The target is the TfoX N-terminal domain-containing protein.

Target sequence: MAYDEDLADRIRELIAGEPDVTEKKMFGGLAFLVGGNMSVAASGQGGLMVRVEPEDTDALVSKPHAQPFEMRGRAMQGWLRVEAEGVRTKRQLEPWVGRGVAYARSLPPKR

Starting minibinder sequence: SKETRKRQNKIAEKLLDLRMAGKLEEAAEHLKKNIEELAKSKEFFKKLKNEVALDIEMMDGPQKEVGKAVLEILKEYEKNQ

A model of the two together, with the target as the first chain:
Amino acid sequence: MAYDEDLADRIRELIAGEPDVTEKKMFGGLAFLVGGNMSVAASGQGGLMVRVEPEDTDALVSKPHAQPFEMRGRAMQGWLRVEAEGVRTKRQLEPWVGRGVAYARSLPPKR
Amino acid sequence: SKETRKRQNKIAEKLLDLRMAGKLEEAAEHLKKNIEELAKSKEFFKKLKNEVALDIEMMDGPQKEVGKAVLEILKEYEKNQ
């Protein structure tokens, strides 16, 4: 399955200065790993998947174009989706990428 | 059928609960017991396999290992059809 290449390029530009970033093709998108921990992904369905502090999830899903990431009707704490409309500009995208990277950086690195 | 879809969804929901709880043996047993019901629809089975593959990438530690075990069971069943 393809992913949004334009969004992926925009993410790459924003995180160019971050150490220990790798990319991983996954079902439904392209994931950006920070220290081996998933931070954000460019969805093949459009929009951004963002990993956040689980306790912050409810507050963050109230922001424009944000919604909980659900699996079988179950909200996955620590994960959200931001619709393509909510990440159309750099000004919109940058804070979301920043949140995902900061959270992933806070986790123990994976070996 | 609508009844079959409802049973399949219930099986998948419990499977997700067991995976999120990190209960590998229970998840494997639940899946093996119900895998023929899940396979009544090739479309449903493929969708479930893709769903498990996705959440492996979103989980860490025991939950990730349970997901890997579940995916292996699904792949092995599909191979033997």

All structures and outcomes described here are computed predictions, and none has been measured in an experiment.

## Trial 1: Positions 50 and 58

With the starting design as the baseline, what does N50L/M58K do in the binder's third helix?

Result: The variant is predicted to bind worse. In the baseline, Asn50 rests against target Phe27, and Met58 sits among target Met49, Phe69 and Trp79. The variant has no reliable placement on the target. Burying a charged lysine in that hydrophobic patch is probably costly, although the two edits are not tested separately.

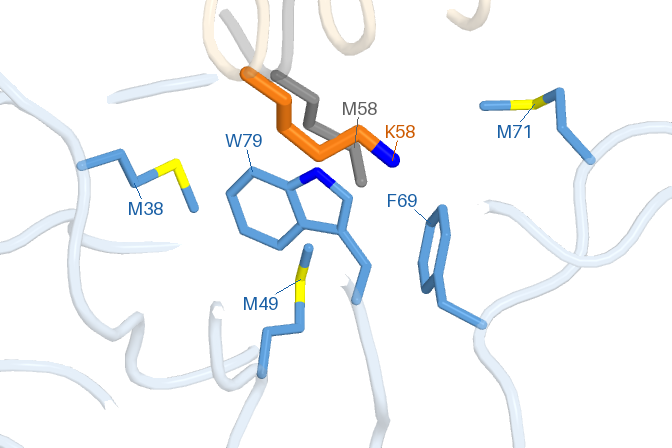
M58K laid onto the baseline pose near target Met49, Phe69 and Trp79, with the old side chain gray, the new one orange and target residues blue. Each close-up shows one of several predicted models, with close polar atoms joined by dashes; the text goes by what most predictions agree on, which may be fewer bonds.

## Trial 2: Positions 17 and 54

How does the binder fare with D17H/L54V, which alters its first and third helices?

Result: This is a predicted loss. Binder Asp17 forms a salt bridge with target Arg74, while binder Leu54 lies against target Met26. Histidine removes the negative charge and valine shortens the hydrophobic reach. Either could be responsible, and the new complex is too uncertain to show which contacts survive.

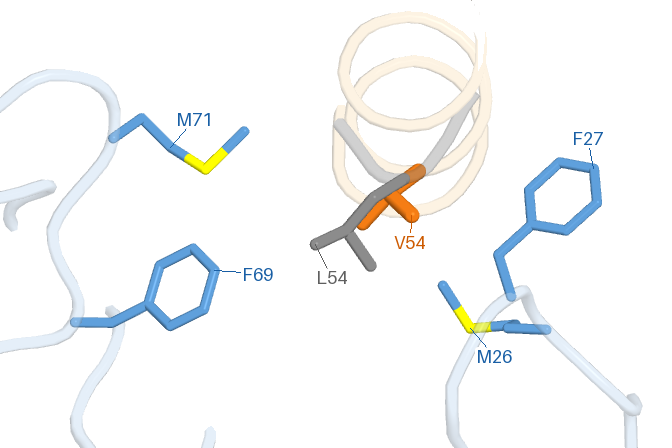
L54V beside target Met26, Phe27, Phe69 and Met71.

## Trial 3: Position 12

What happens when A12I puts a larger hydrophobic side chain on the binder's first helix?

Result: Predicted binding is about the same, and the baseline keeps alanine. Ala12 sits against target Arg72, whereas Ile12 meets target Phe27, with the binder in a different pose. The similar outcome therefore does not show that isoleucine fits where alanine does.

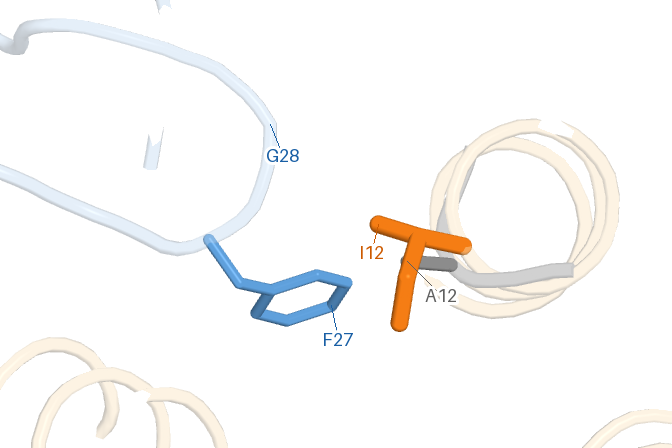
A12I near target Phe27 and Gly28, with the old binder laid onto the new pose.

## Trial 4: Position 57

Does E57R, a charge reversal in the binder's third helix, help or hurt?

Result: The edited binder is predicted to bind worse. Its original Glu57 pairs with target Lys24 and leans on target Met26. With arginine, no dependable pose emerges. A likely reason is that the edit replaces an attraction to the lysine with repulsion between positive charges.

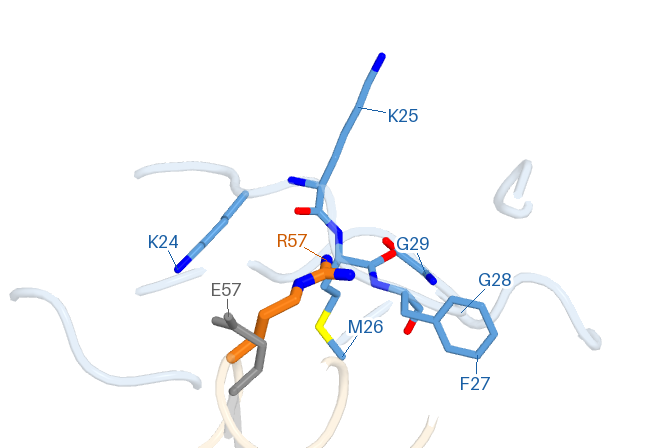
E57R overlaid on the baseline pose, near target Lys24, Met26 and Phe27.

## Trial 5: Position 12

What follows from adding a short acidic side chain to the binder's first helix with A12D?

Result: A predicted loss follows. Since binder Ala12 touches target Arg72, an acid might seem a natural partner, yet the variant cannot be placed with confidence. Opposite charges need room and suitable geometry to pair, and this spot may offer neither.

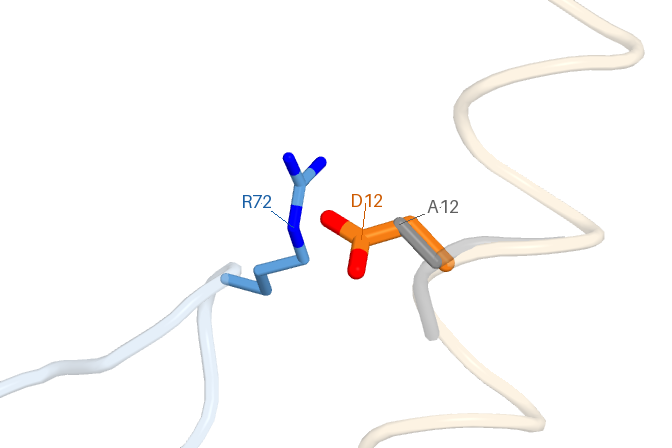
A12D beside target Arg72, with the variant laid onto the baseline pose.

## Trial 6: Positions 17 and 59

How does D17Y/M59L, in the binder's first helix and the loop after its third, compare with the baseline?

Result: It is predicted to bind worse. Tyrosine cannot reproduce the salt bridge from binder Asp17 to target Arg74, while binder Met59 only grazes target Met76 to begin with. The new contacts are uncertain. Both trials that replace Asp17 fare poorly, suggesting that its charge matters, but each includes a second edit.

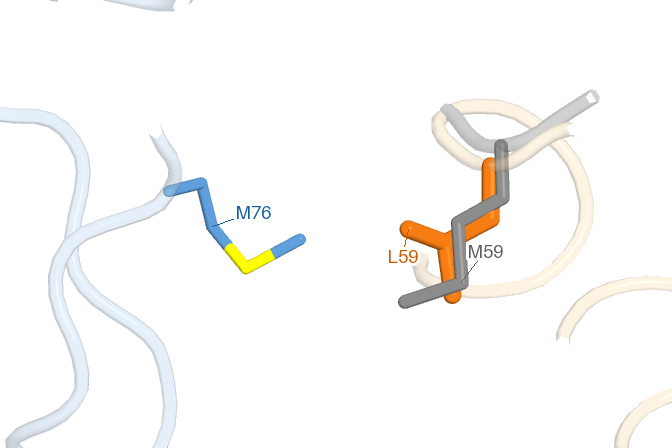
M59L next to target Met76.

## Trial 7: Positions 13 and 48

What comes of E13Y/L48W, which adds aromatic rings to the binder's first and third helices?

Result: The pair brings a predicted loss. Binder Glu13 and Leu48 each make only glancing contact with target Arg72. Aromatic rings can stack against arginine, but no trustworthy arrangement appears here. The added bulk or the removal of an acid near a positive target loop could explain the outcome.

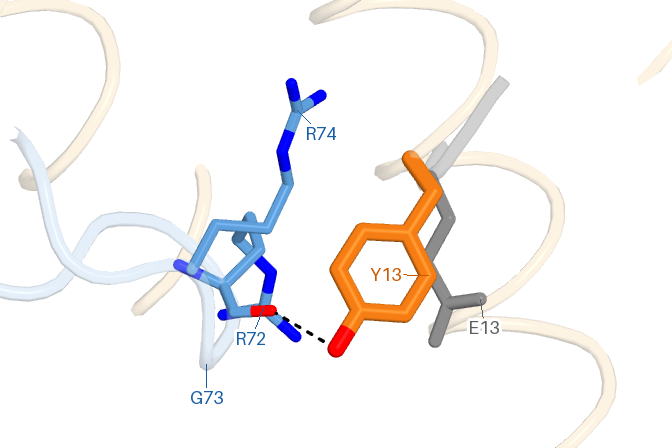
E13Y alongside target Arg72, Gly73 and Arg74.

## Trial 8: Position 12

Does a longer acid, introduced by A12E, behave differently from aspartate in the binder's first helix?

Result: This variant is also predicted to bind worse than the baseline. The contact between binder Ala12 and target Arg72 gives way to an unresolved interface. Extra reach does not rescue the acid, which suggests that this position accommodates a carboxylate poorly.

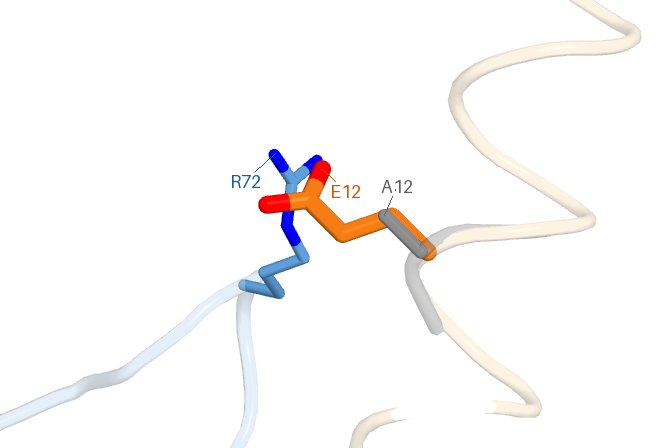
A12E superimposed on the baseline pose beside target Arg72.

## Trial 9: Position 57

What is the effect of E57L, which exchanges an acid for a hydrophobic residue in the binder's third helix?

Result: The edit gives a predicted gain and joins the baseline. Leu57 gives up the salt bridge to target Lys24, but lies against both that lysine and target Met26. Lysine has a long hydrocarbon stem beneath its charge, so this stretch of strand plausibly suits a nonpolar partner.

Elsewhere, binder Leu16, Lys46 and Leu54 gain contacts with target Arg74, Phe27 and Phe69, respectively, while binder Asn9 loses its hydrogen bond to target Arg72. Some of the benefit may come from this wider adjustment.

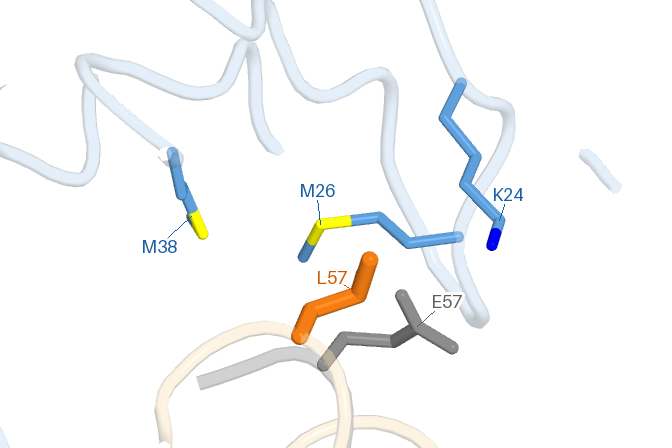
E57L with target Lys24, Met26 and Met38.

## Trial 10: Position 59

With Leu57 in place, how does the binder respond to the loop edit M59E?

Result: The predicted loss is large. Binder Met59 only brushes target Met76 and Lys110, yet with glutamate there is no convincing pose. Such light contacts do not explain the size of the effect. One possibility is that another acid beside the binder's own Asp60 disturbs the loop.

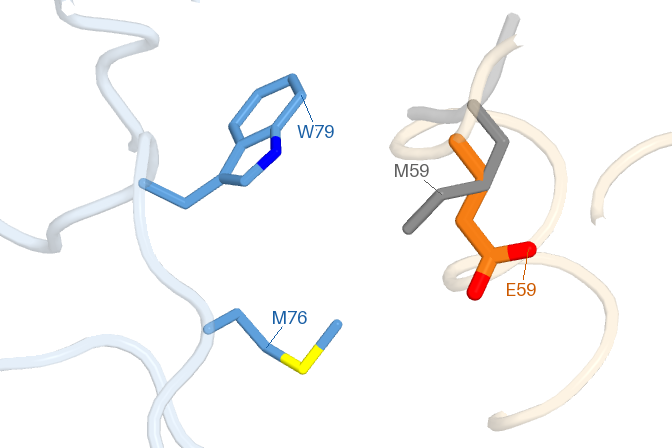
M59E near target Met76 and Trp79.

## Trial 11: Position 51

What does E51W do when it brings a large ring into the binder's third helix?

Result: The variant is predicted to bind far worse. Binder Glu51 fits against target Met71 and Arg72 and also forms a salt bridge with that arginine. Tryptophan leaves the binder's placement in doubt. It removes the charge and demands more space, so it probably disrupts both roles at once.

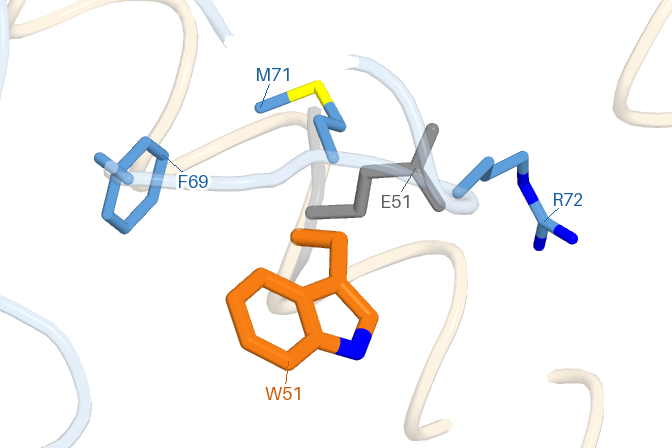
E51W laid onto the baseline pose beside target Phe69, Met71 and Arg72.

## Trial 12: Positions 13 and 58

How does E13Q/M58I fare, with side chains of similar size swapped into the binder's first and third helices?

Result: Together they cause a large predicted loss. Binder Glu13 lies at the fringe of target Arg72 and Arg74, and binder Met58 nestles among target Met49, Phe69 and Trp79. The variant's contacts cannot be assigned reliably. Glutamine drops a negative charge, while branched isoleucine lacks methionine's reach and flexibility. Either or both may matter.

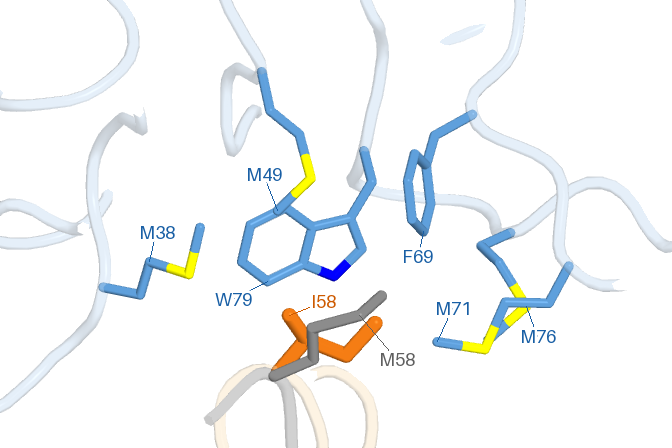
M58I among target Met49, Phe69, Met76 and Trp79.

## Trial 13: Position 13

Does it matter if E13D shortens an acid in the binder's first helix by one carbon?

Result: The design is predicted to bind better, and the baseline now carries E13D/E57L. Where Glu13 only skims target Arg72 and Arg74, Asp13 forms salt bridges with both and rests against Arg74. The charge is unchanged, so the shorter side chain probably positions it better.

Binder Asn9 also regains its hydrogen bond to target Arg72, and binder Leu54 reaches target Met71. The contact between binder Lys46 and target Phe27 disappears.

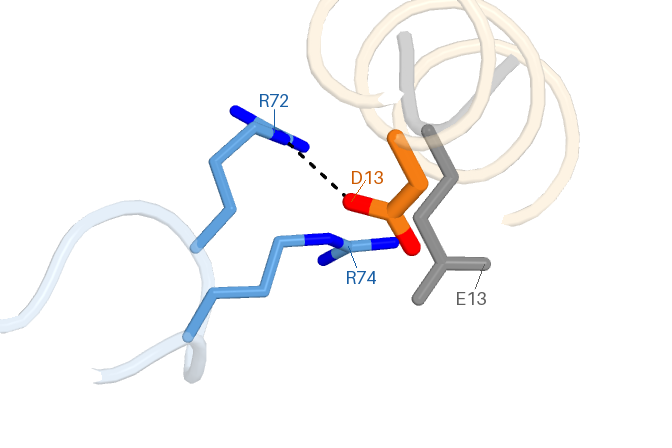
E13D with target Arg72 and Arg74.

## Trial 14: Positions 55 and 58

What happens when D55I/M58W adds hydrophobic bulk to the binder's third helix?

Result: This combination is a predicted loss. Binder Ile55 touches target Met71, as Asp55 does. Binder Trp58 keeps target Phe69 and Trp79, but trades target Met49 and Met76 for Met38 and a backbone hydrogen bond to Arg51. Binder Leu54 also loses target Met71. The rigid ring may fit this patch less well than methionine, although Ile55 could contribute too.

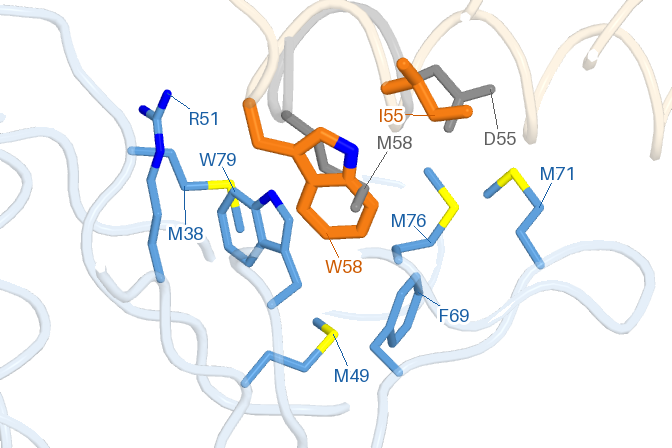
D55I/M58W among target Met38, Met49, Arg51, Phe69, Met71 and Trp79.

## Trial 15: Position 54

How does an aromatic side chain, introduced by L54Y, suit the binder's third helix?

Result: The binder is predicted to bind far worse. Leu54 contacts target Met26, Phe69 and Met71, whereas Tyr54 keeps the first two and meets target Met49 in place of Met71. On the first helix, binder Asp13 loses its salt bridge to target Arg74. The larger ring may shift the binder enough to weaken contacts some distance away.

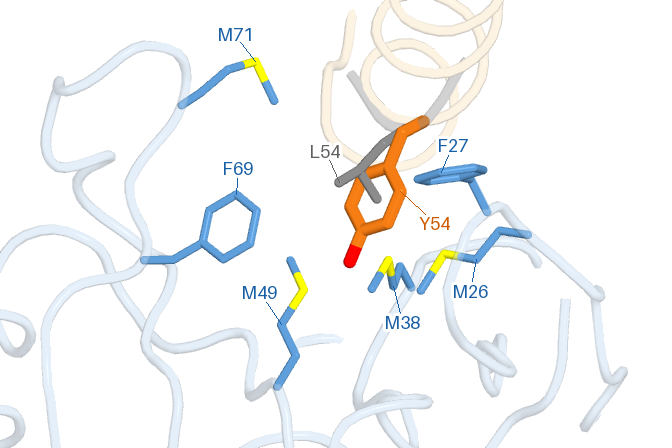
L54Y surrounded by target Met26, Met49, Phe69 and Met71.

## Trial 16: Position 12

What does A12E do now that the binder carries Asp13 and Leu57?

Result: Here it produces a large predicted loss. Binder Ala12 still sits against target Arg72 in the baseline, and glutamate again yields no credible pose. Binder Asp13 and Glu51 already pair with that arginine, so another acid may add mostly crowding and repulsion.

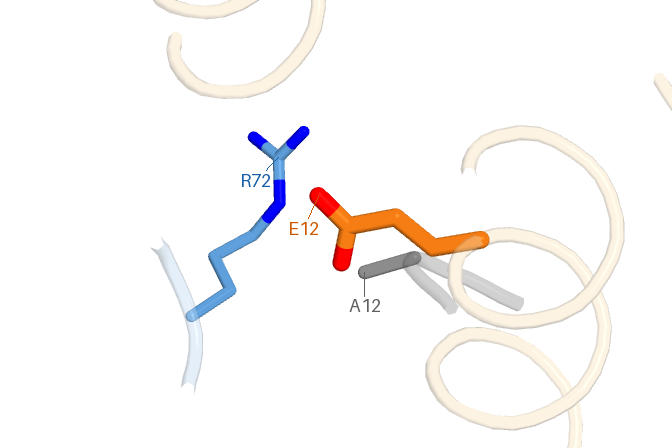
A12E next to target Arg72.

## Trial 17: Positions 2 and 55

What is the outcome of K2P/D55Y, which alters the start of the binder's first helix and a site on its third?

Result: The pair is predicted to bind far better, and both edits enter the baseline. Neither Lys2 nor Pro2 makes a lasting contact with the target. Binder Tyr55 lies against target Met71, as Asp55 does before it. An aromatic ring generally suits methionine's sulfur-containing side chain better than a carboxylate does, which could explain the gain. Proline might also affect the start of the helix, however, and neither edit is tested alone.

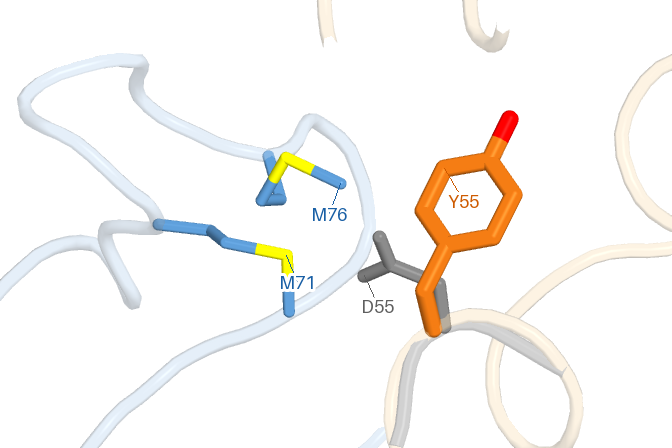
D55Y beside target Met71 and Met76.

## What this target wants

The best design in the series carries K2P/E13D/D55Y/E57L and is predicted to bind far better than the starting design.

Final sequence: SPETRKRQNKIADKLLDLRMAGKLEEAAEHLKKNIEELAKSKEFFKKLKNEVALYILMMDGPQKEVGKAVLEILKEYEKNQ

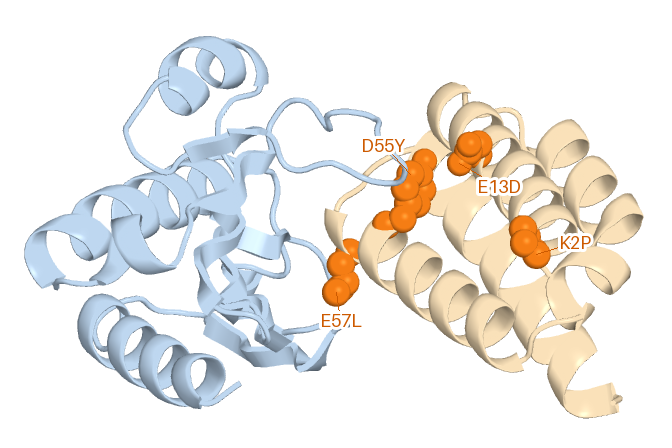
The whole final complex, with the target pale blue, the binder pale orange and side chains that differ from the start shown as orange spheres.

The predictions favor a closely fitted hydrophobic face on the binder's third helix. Leu54 meets target Met26, Phe69 and Met71, while flexible Met58 meets target Met49, Phe69, Met76 and Trp79. At binder position 57, leucine against target Lys24 is preferred to glutamate or arginine. Binder Tyr55 against target Met71 is favored too, though only tested together with Pro2. Binder Asn50, Leu16 and Met20 extend the contact surface to target Phe27, Met71 and Met76, respectively.

They also favor well-placed acids around the target loop bearing Arg72 and Arg74. The binder's short Asp13 pairs with both arginines, its Asp17 with Arg74 and its Glu51 with Arg72, while its Asn9 adds a hydrogen bond. Small Ala12 on the binder suits the close approach to this loop. In the binder's own loop, Asp60 pairs with target Arg51 and Lys110, although no trial tests its contribution.

The predictions argue against acids at binder positions 12 and 59, arginine at 57, tryptophan at 51 and tyrosine at 54. Every variant that replaces binder Asp17 or Met58 is also predicted to bind worse, always with a second edit present, so keeping both is the cautious choice.